# Nanobody substitutions against a DUF2283 domain-containing protein from Flavobacteriales

Target: MHQKINNIRLKISEDNSAVGYIYLENTEDKQERKVSKMIALSDVVNDYRGVPVYLDFNKDGHLMGIEIVG

Starting nanobody (numbered sequentially, not by an antibody scheme): QVKLEESGGGSVQTGGSLRLTCAASGRTSDILLMGWFRQAPGKEREFVSGIDDDGTSIGYADSVKGRFTISRDNAKNTVDLQMNSLKPEDTAIYYCAATDFYHPRMKPYLFEYWGQGTQVTVSS

Predicted starting complex, target first:
């Protein structure tokens, strides 16, 4: 049986359906729900050829979300 | 769970001033950021100004910097936007917005709660 992760949310931009955010946040700690560092996928993957993607981290290095900018 | 109510909109001539107030009610203890967006006819909703829950991080769109001032009153759960030196280009529906998840990009899709909007009209 596969375990479902209940905290994952997708929010799609009302103005552009190719733009969205995947929330991976699962903490009740208010201070952990602050993004302080964003890493573009294109900076990590040589010759990246996809839509712009950002990996968003809090100050403790937890991946809080993924921004997809189509 | 969070309700936002705007007030203070109206009509003013170029060079005039208006003060908008957003009152938050409900489950407000989790809010990390409150702010203002605006939307002119035929345009996308754009960020105007935001302020975090303790008032130490404040942001403004370049088009309003130096003319608009955001402030918050923690006892009243309100956020105010003082708009000075208004221009016809500031004409829009102004929306209060809030989020329990802080992101520095200030995009509308990163805000969970929205007011109904208040019209600001700046005539020549």
């Amino acid at each position: 049986m596969h375990q479902k992760i209940n905290n994952i949310r997708l929010k799609i931009s009302e103005d552009n359906s190719a733009v969205g955010y995947i929330y991976l946040e699962n903490t009740e700690d208010k201070q952990e729900r602050k993004v302080s560092k964003m890493i573009a996928l294109s900076d990590v993957v040589n010759d990246y050829r996809g839509v712009p993607v950002y990996l968003d981290f809090n100050k403790d290095g937890h991946l809080m979300g993924i921004e997809i900018v189509g | 769970q969070v309700k936002l109510e705007e007030s203070g909109g109206g009509s003013v001539q170029t060079g005039g001033s208006l003060r908008l107030t957003c009152a938050a009610s409900g489950r407000t203890s989790d809010i990390l950021l409150m702010g203002w967006f605006r939307q002119a006819p035929g345009k996308e909703r754009e960020f105007v100004s935001g302020i975090d829950d303790d008032g130490t991080s404040i942001g403004y769109a370049d088009s309003v910097k130096g003319r608009f001032t955001i402030s918050r009153d923690n006892a009243k759960n309100t956020v105010d936007l003082q708009m000075n030196s208004l221009k016809p280009e500031d004409t829009a529906i102004y929306y209060c917005a809030a989020t329990d998840f802080y992101h520095p990009r200030m995009k509308p899709y990163l805000f969970e709660y929205w007011g109904q909007g208040t019209q600001v009209t700046v005539s020549s």

Binding was never measured; every structure and outcome here came from a prediction model.

## D54→Y + D100→E + K107→R

Binder D54 (CDR2) and K107 (CDR3) had no stable contacts, while D100 (CDR3) made a backbone hydrogen bond with target R33. The predicted call was enhanced binding, and this mutant became the working design.

E100 kept that bond, and Y54 only grazed the target. R107 formed a salt bridge with target E67, and binder R105 gained one with target D56. Better pairing with this acidic patch probably helped.

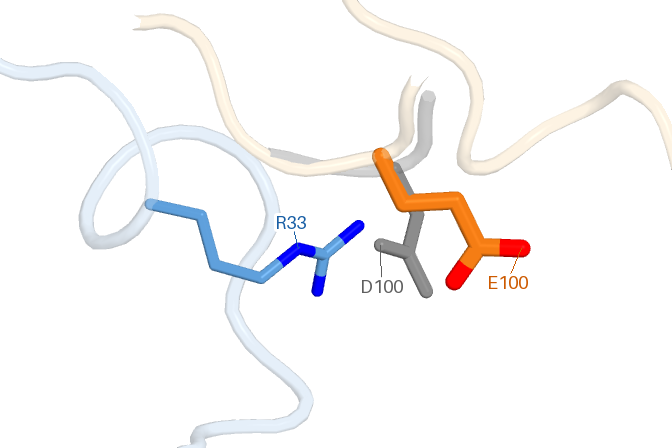
D100→E beside target R33, with the old side chain gray, the new one orange and the target blue. In every panel, a dashed line is a polar contact in that particular model; the text follows the consensus of the predictions, so the two can differ.

## S29→A + D30→N + Y109→L

In CDR1, S29 and D30 made backbone hydrogen bonds with target K30 and R33, and D30 also salt-bridged R33. Y109 (CDR3) lay across target K11, S13 and V19–Y21, hydrogen-bonding to K11, G20 and E67. Predicted affinity stayed about level, so the working design was unchanged.

The CDR1 backbone bonds survived, though the salt bridge did not. L109 covered part of the tyrosine's site, and binder H103 picked up target V35, M38 and E67, perhaps compensating.

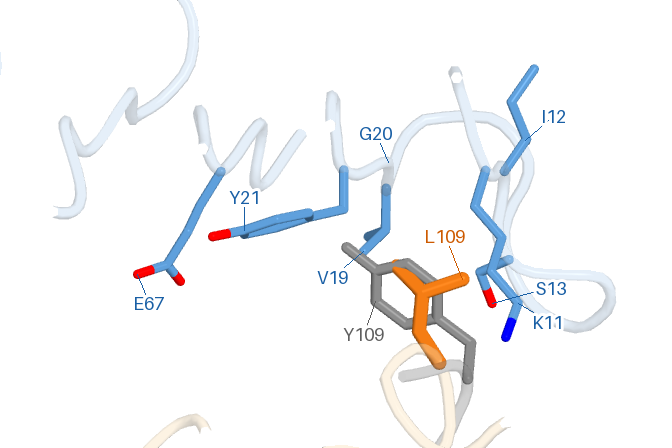
Y109→L against target K11, I12, S13 and G20.

## D53→Q + Y102→W + Y109→T

D53 (CDR2) paired with target K30 and K34. Y102 (CDR3) bonded backbone to backbone with target R33 and V35, and Y109 covered the strands around V19. This mutant was predicted to finish far behind the working design.

W102 preserved the backbone pairing, but Q53 lost both lysines and T109 lost target K11, G20, Y21 and E67. Removing a charge and shrinking a broad contact were the likely costs.

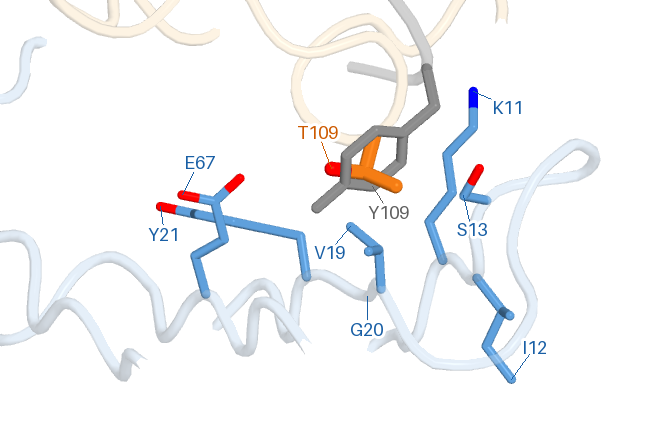
Y109→T near target S13, V19 and Y21.

## R27→V + R105→E + Y109→N

R27 (CDR1) had no lasting contact. R105 (CDR3) rested on target M38 and Y54 and bridged D56 and E67, the latter shared with binder Y109. The call was for computed binding to fall sharply.

The pose shifted. V27 remained uninvolved, E105 merely brushed target M38, and N109 retained only V19 and G20. Glutamate was probably repelled by the acids that had held arginine.

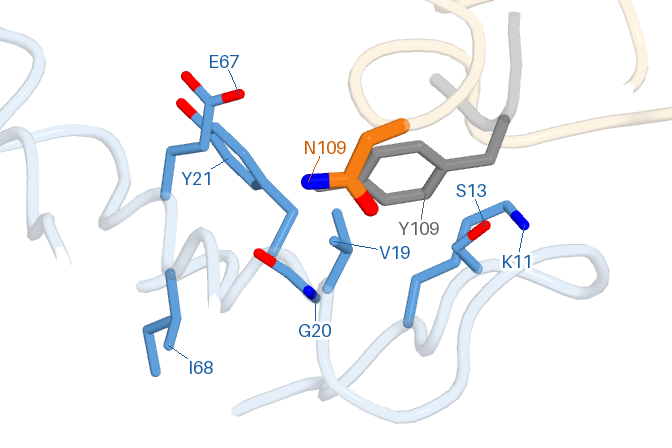
Y109→N near target V19, G20 and E67.

## R107→G + Y109→G

Both CDR3 residues touched target E67, and Y109 also spanned the neighbouring strands. Predicted binding was greatly reduced.

The model could not place the mutant reliably. Glycine stripped away both side chains and may also have loosened the loop.

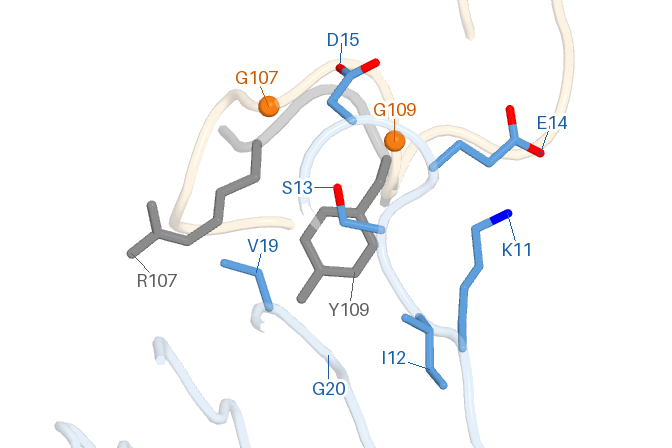
R107→G + Y109→G with target K11–D15, V19 and G20.

## E100→D + Y102→P + Y109→I

E100 bonded through its backbone to target R33, Y102 to R33 and V35, and Y109 to K11. Expected affinity dropped steeply.

D100 kept its bond. I109 retained the packing but lost the hydrogen bonds to target G20 and E67. P102 lost the R33 pairing, plausibly because proline has no backbone NH to donate.

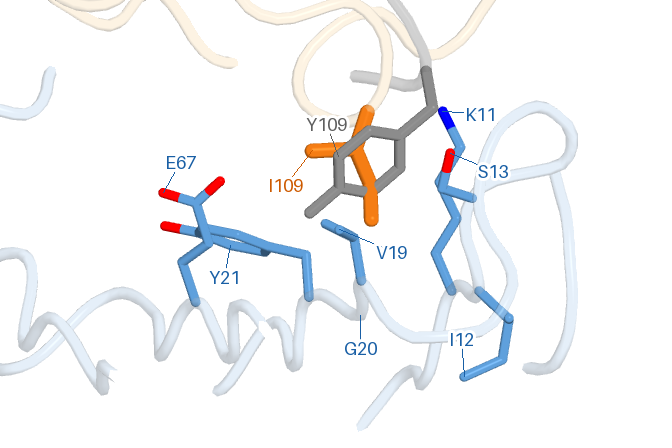
Y109→I against target K11, S13 and V19–Y21.

## R105→M + L110→Y + F111→E

In CDR3, R105 bridged target D56 and E67, L110 leaned on Y21, and F111 skimmed K11. The prediction put this mutant well behind the working design.

Y110 added bonds to target Y23 and E67, and E111 a backbone bond to K11, but M105 touched only M38. The lost salt bridges probably outweighed those gains.

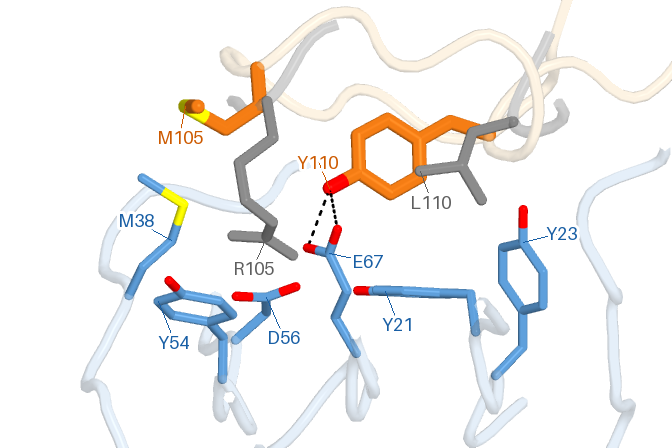
R105→M + L110→Y among target Y21, Y23, M38, D56 and E67.

## I31→F + F101→I + R107→G

I31 (CDR1) hardly met target K30. F101 (CDR3) nestled among target Y21, Y23, R33, V35 and M64, and R107 paired with E67. Modelled binding was down heavily.

No dependable pose emerged. Losing an aromatic ring and a salt bridge together was a possible cause.

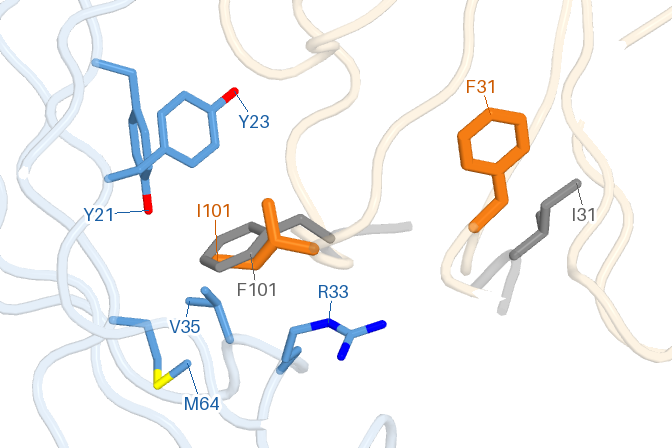
I31→F + F101→I with target Y21, Y23, R33, V35 and M64.

## I31→E + R105→T + R107→P

I31 sat at the edge of target K30, while both arginines engaged the acidic patch around target E67. The predicted call was much weaker binding.

Placement was again uncertain. Neither threonine nor proline could supply positive charge, and proline may have distorted CDR3.

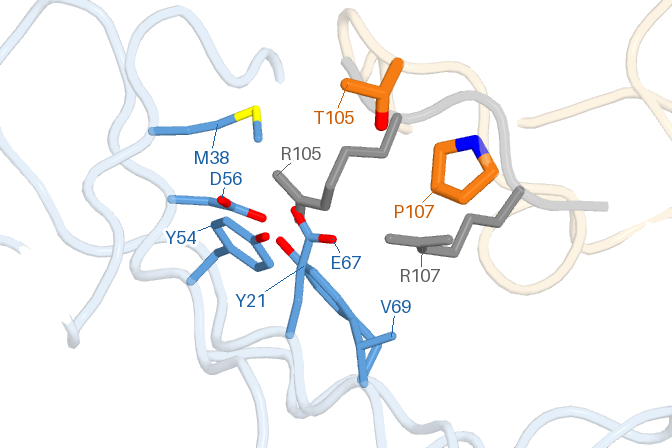
R105→T + R107→P near target Y54, D56 and E67.

## L32→P + F101→I

L32 (CDR1) lay against target K30, R33 and K34, and F101 against the adjoining surface around Y23. Affinity was predicted to decrease substantially.

P32 reached only target K30, and I101 only Y23 and M64. Binder R105 also left target M38 and Y54. The more compact side chains apparently filled the interface less well.

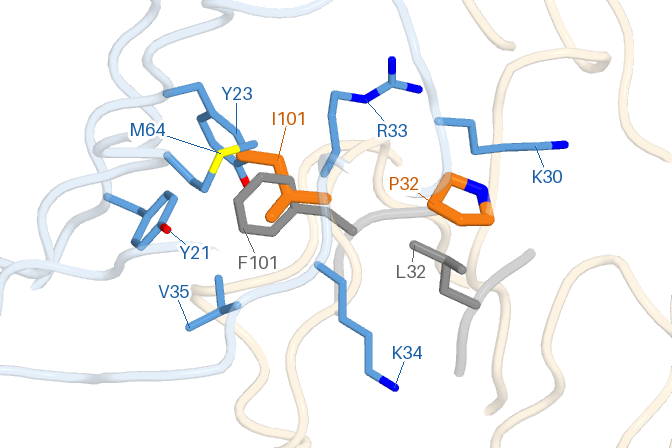
L32→P + F101→I near target Y23, K30, R33, K34 and M64.

## L32→G + Y109→Q + F111→N

L32 covered target K30, R33 and K34, Y109 covered the strands around V19, and F111 scarcely reached K11. This mutant was expected to trail the working design by a wide margin.

Its pose could not be trusted. Giving up hydrophobic packing in both CDR1 and CDR3 was a plausible explanation.

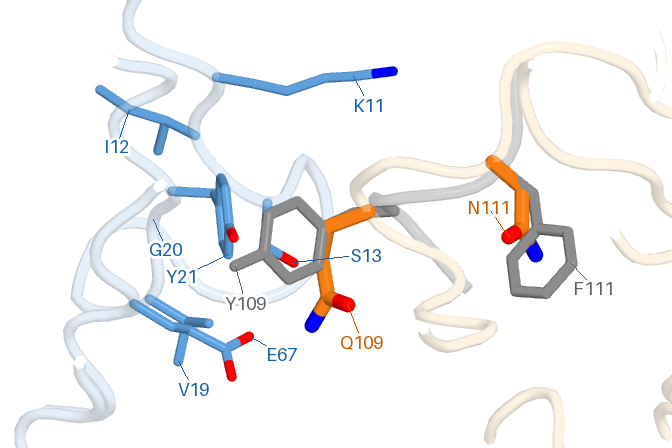
Y109→Q + F111→N overlaid on the working design's pose, with target K11, S13, V19–Y21 and E67.

## S29→Q + Y54→V + Y109→F

S29 made a backbone bond with target K30, binder Y54 grazed Q31 and K34, and Y109 hydrogen-bonded to G20 and E67. The computed call was that binding went down.

Q29 kept its bond, and V54 made no stable contact. F109 preserved most of the packing but lost the G20 and E67 bonds. That suggested a useful hydroxyl, although leucine had managed without one in different company.

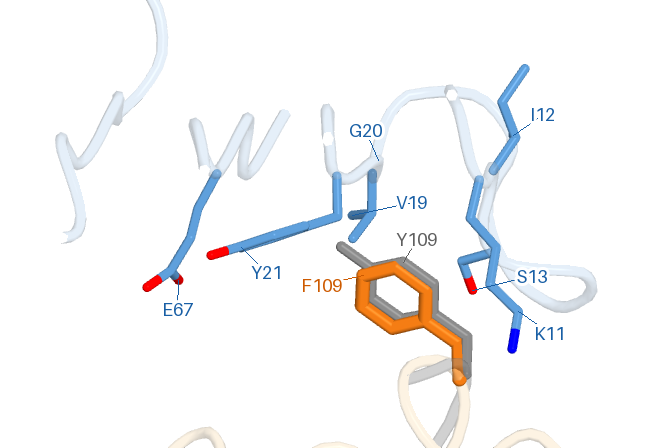
Y109→F beside target V19, G20, Y21 and E67.

## Y54→D + Y102→V + P104→L

Binder Y54 was peripheral, Y102 paired with the backbone of target R33 and V35, and P104 (CDR3) rested on V35 and M38. Predicted binding was enhanced, and this mutant became the working design.

D54 remained marginal, V102 kept the pairing, and L104 met target V35 and K37. Binder H103 gained target Y23, while F101 lost Y21 and V35. Valine's preference for an extended backbone may have helped, but the contacts did not clearly explain the gain.

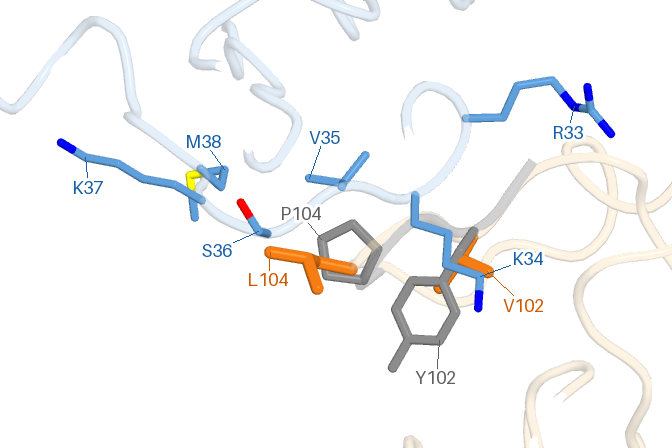
Y102→V + P104→L along target R33–M38.

## D54→S + F101→Y

D54 just reached target K34, while F101 sat against Y23, R33 and M64. Expected affinity increased, making this the working design.

S54 stayed peripheral. Y101 kept the ring's packing and added hydrogen bonds to target R9 and E25. Its hydroxyl was the likelier contributor, though neither substitution was tested alone.

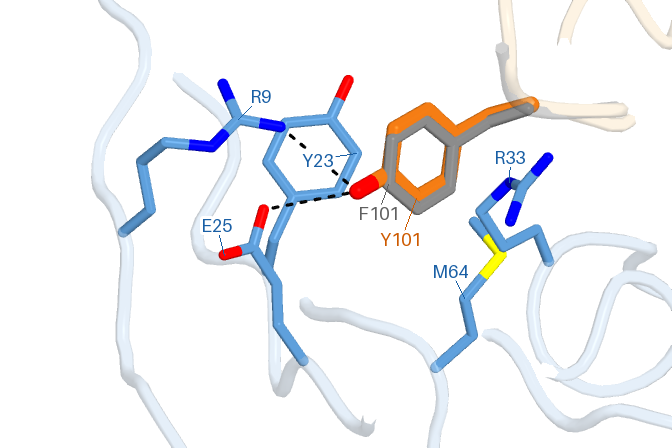
F101→Y among target R9, Y23, E25, R33 and M64.

## V102→Y + Y109→H + E112→D

V102 paired with target R33 and V35, Y109 spanned K11, S13 and V19–Y21, and E112 (CDR3) brushed K11. The model placed this mutant far behind the working design.

Y102 kept the pairing, and D112 gained salt bridges to target R9 and K11. However, H109 lost its packing on K11 and Y21, and binder Y101 lost its bond to R9. The new charge pairs apparently could not make up the difference.

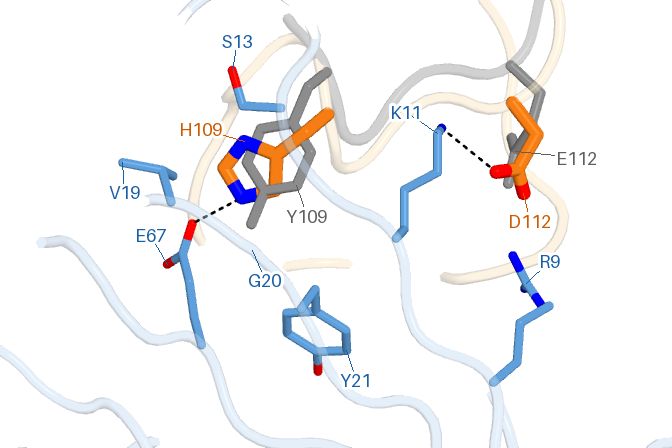
Y109→H + E112→D near target R9, K11, V19, Y21 and E67.

## L104→R + R107→K + E112→V

L104 touched target V35, R107 bridged E67, and E112 lay at the fringe of K11. The call for predicted binding was a decline.

R104 added target M38 and the S36 backbone, and V112 made no persistent contact. K107 scarcely reached E67, and binder R105 lost target D56. This roughly undid the first mutant's gains at the acidic patch, suggesting that arginine's reach mattered.

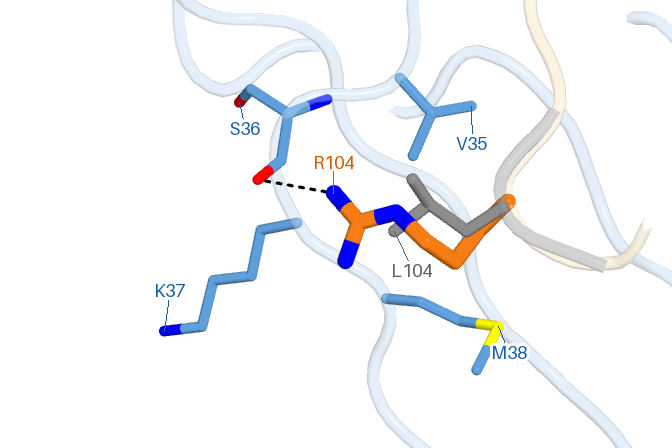
L104→R along target V35–M38.

## E100→D + R107→F + E112→D

E100 made a backbone bond with target R33, R107 paired with E67, and E112 skimmed K11. The prediction was reduced binding.

D100 and D112 formed salt bridges with target R33 and K11, respectively. F107 only grazed E67, and binder S29 and D30 lost their bonds to the target. Those losses probably dominated.

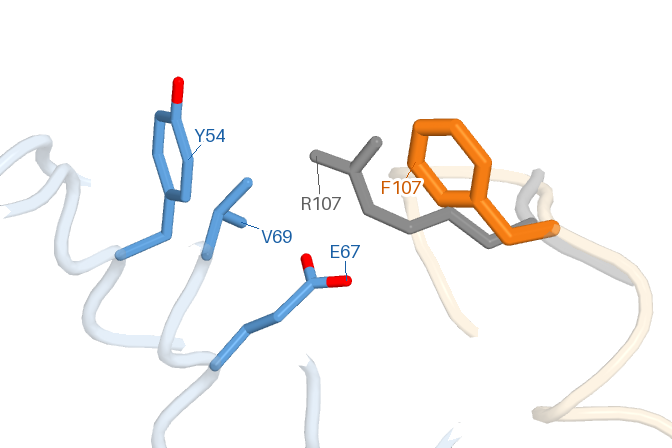
R107→F near target Y54, E67 and V69.

## D53→Q + L104→W + R105→W

D53 paired with target K34, L104 rested on V35, and R105 bridged D56 and E67. Computed affinity fell a long way.

W104 spread over target V35–M38 and W105 over M38 and Y54, but the salt bridges at positions 53 and 105 vanished, as did the bonds from binder S29 and D30. Bulk seemed a poor replacement for complementary charge.

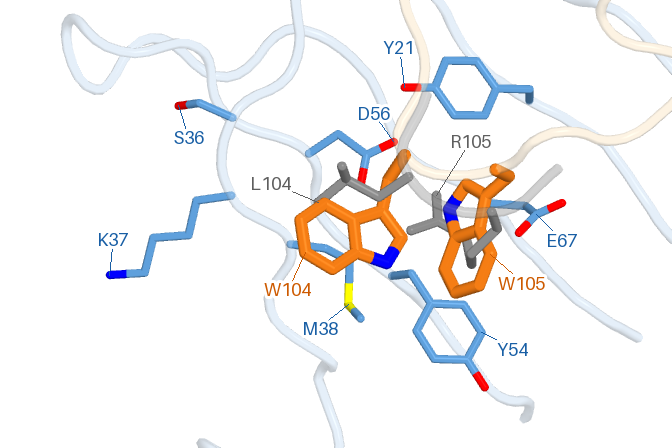
L104→W + R105→W near target K37, M38, Y54, D56 and E67.

## Y109→L + L110→E

Both residues lay against target Y21, and Y109 also bonded to K11, G20 and E67. This mutant was predicted to come out far behind the working design.

L109 kept much of the packing, while E110 left Y21 and sat close to target E67. Since L109 had been tolerated earlier, repulsion between the glutamates was the stronger suspect, though the background differed.

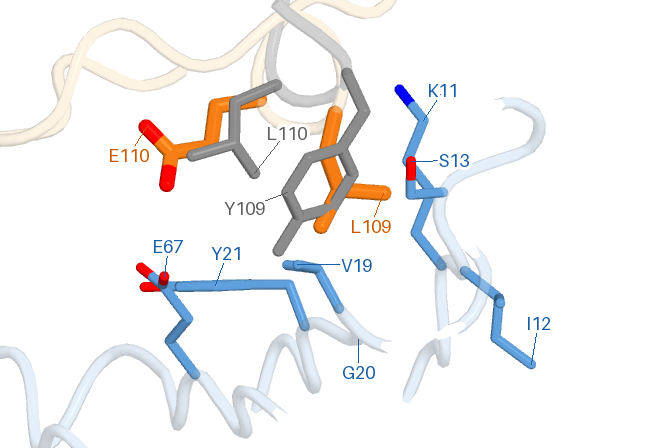
Y109→L + L110→E near target K11, G20, Y21 and E67.

## The final design and what the predictions favor

The best design carried D54→S + D100→E + F101→Y + Y102→V + P104→L + K107→R. Its predicted binding was far better than the start's, with a confidently modelled interface.

Final sequence: QVKLEESGGGSVQTGGSLRLTCAASGRTSDILLMGWFRQAPGKEREFVSGIDDSGTSIGYADSVKGRFTISRDNAKNTVDLQMNSLKPEDTAIYYCAATEYVHLRMRPYLFEYWGQGTQVTVSS

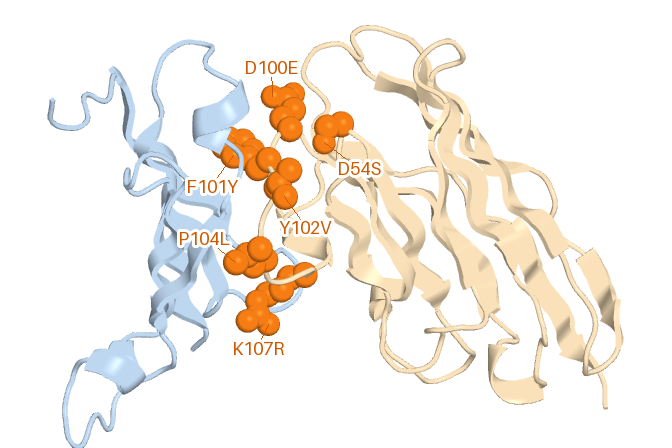
The final complex, with the target pale blue, the binder pale orange and side chains differing from the start as orange spheres.

Because substitutions always came in groups, single-position preferences remained inferences. CDR3 carried most of the interface. The predictions favored arginines at binder 105, facing target D56 and E67, and 107, facing E67. They favored tyrosine at 101, packing on target Y23, R33 and M64 while bonding to R9 and E25, and at 109, covering the strands around V19, where only leucine once held level. Position 102 suited a residue able to pair backbones with target R33 and V35, with valine in the best design. H103, L104 and L110 supplied packing around target Y21, Y23 and V35.

On the target's basic K30–K34 stretch, the predictions favored binder L32 for packing and aspartates at 52 and 53 for K34. They disfavored acids at 105 or 110, proline at 32 or 102, small or most polar replacements at 109, and trading the arginines' salt bridges for bulk.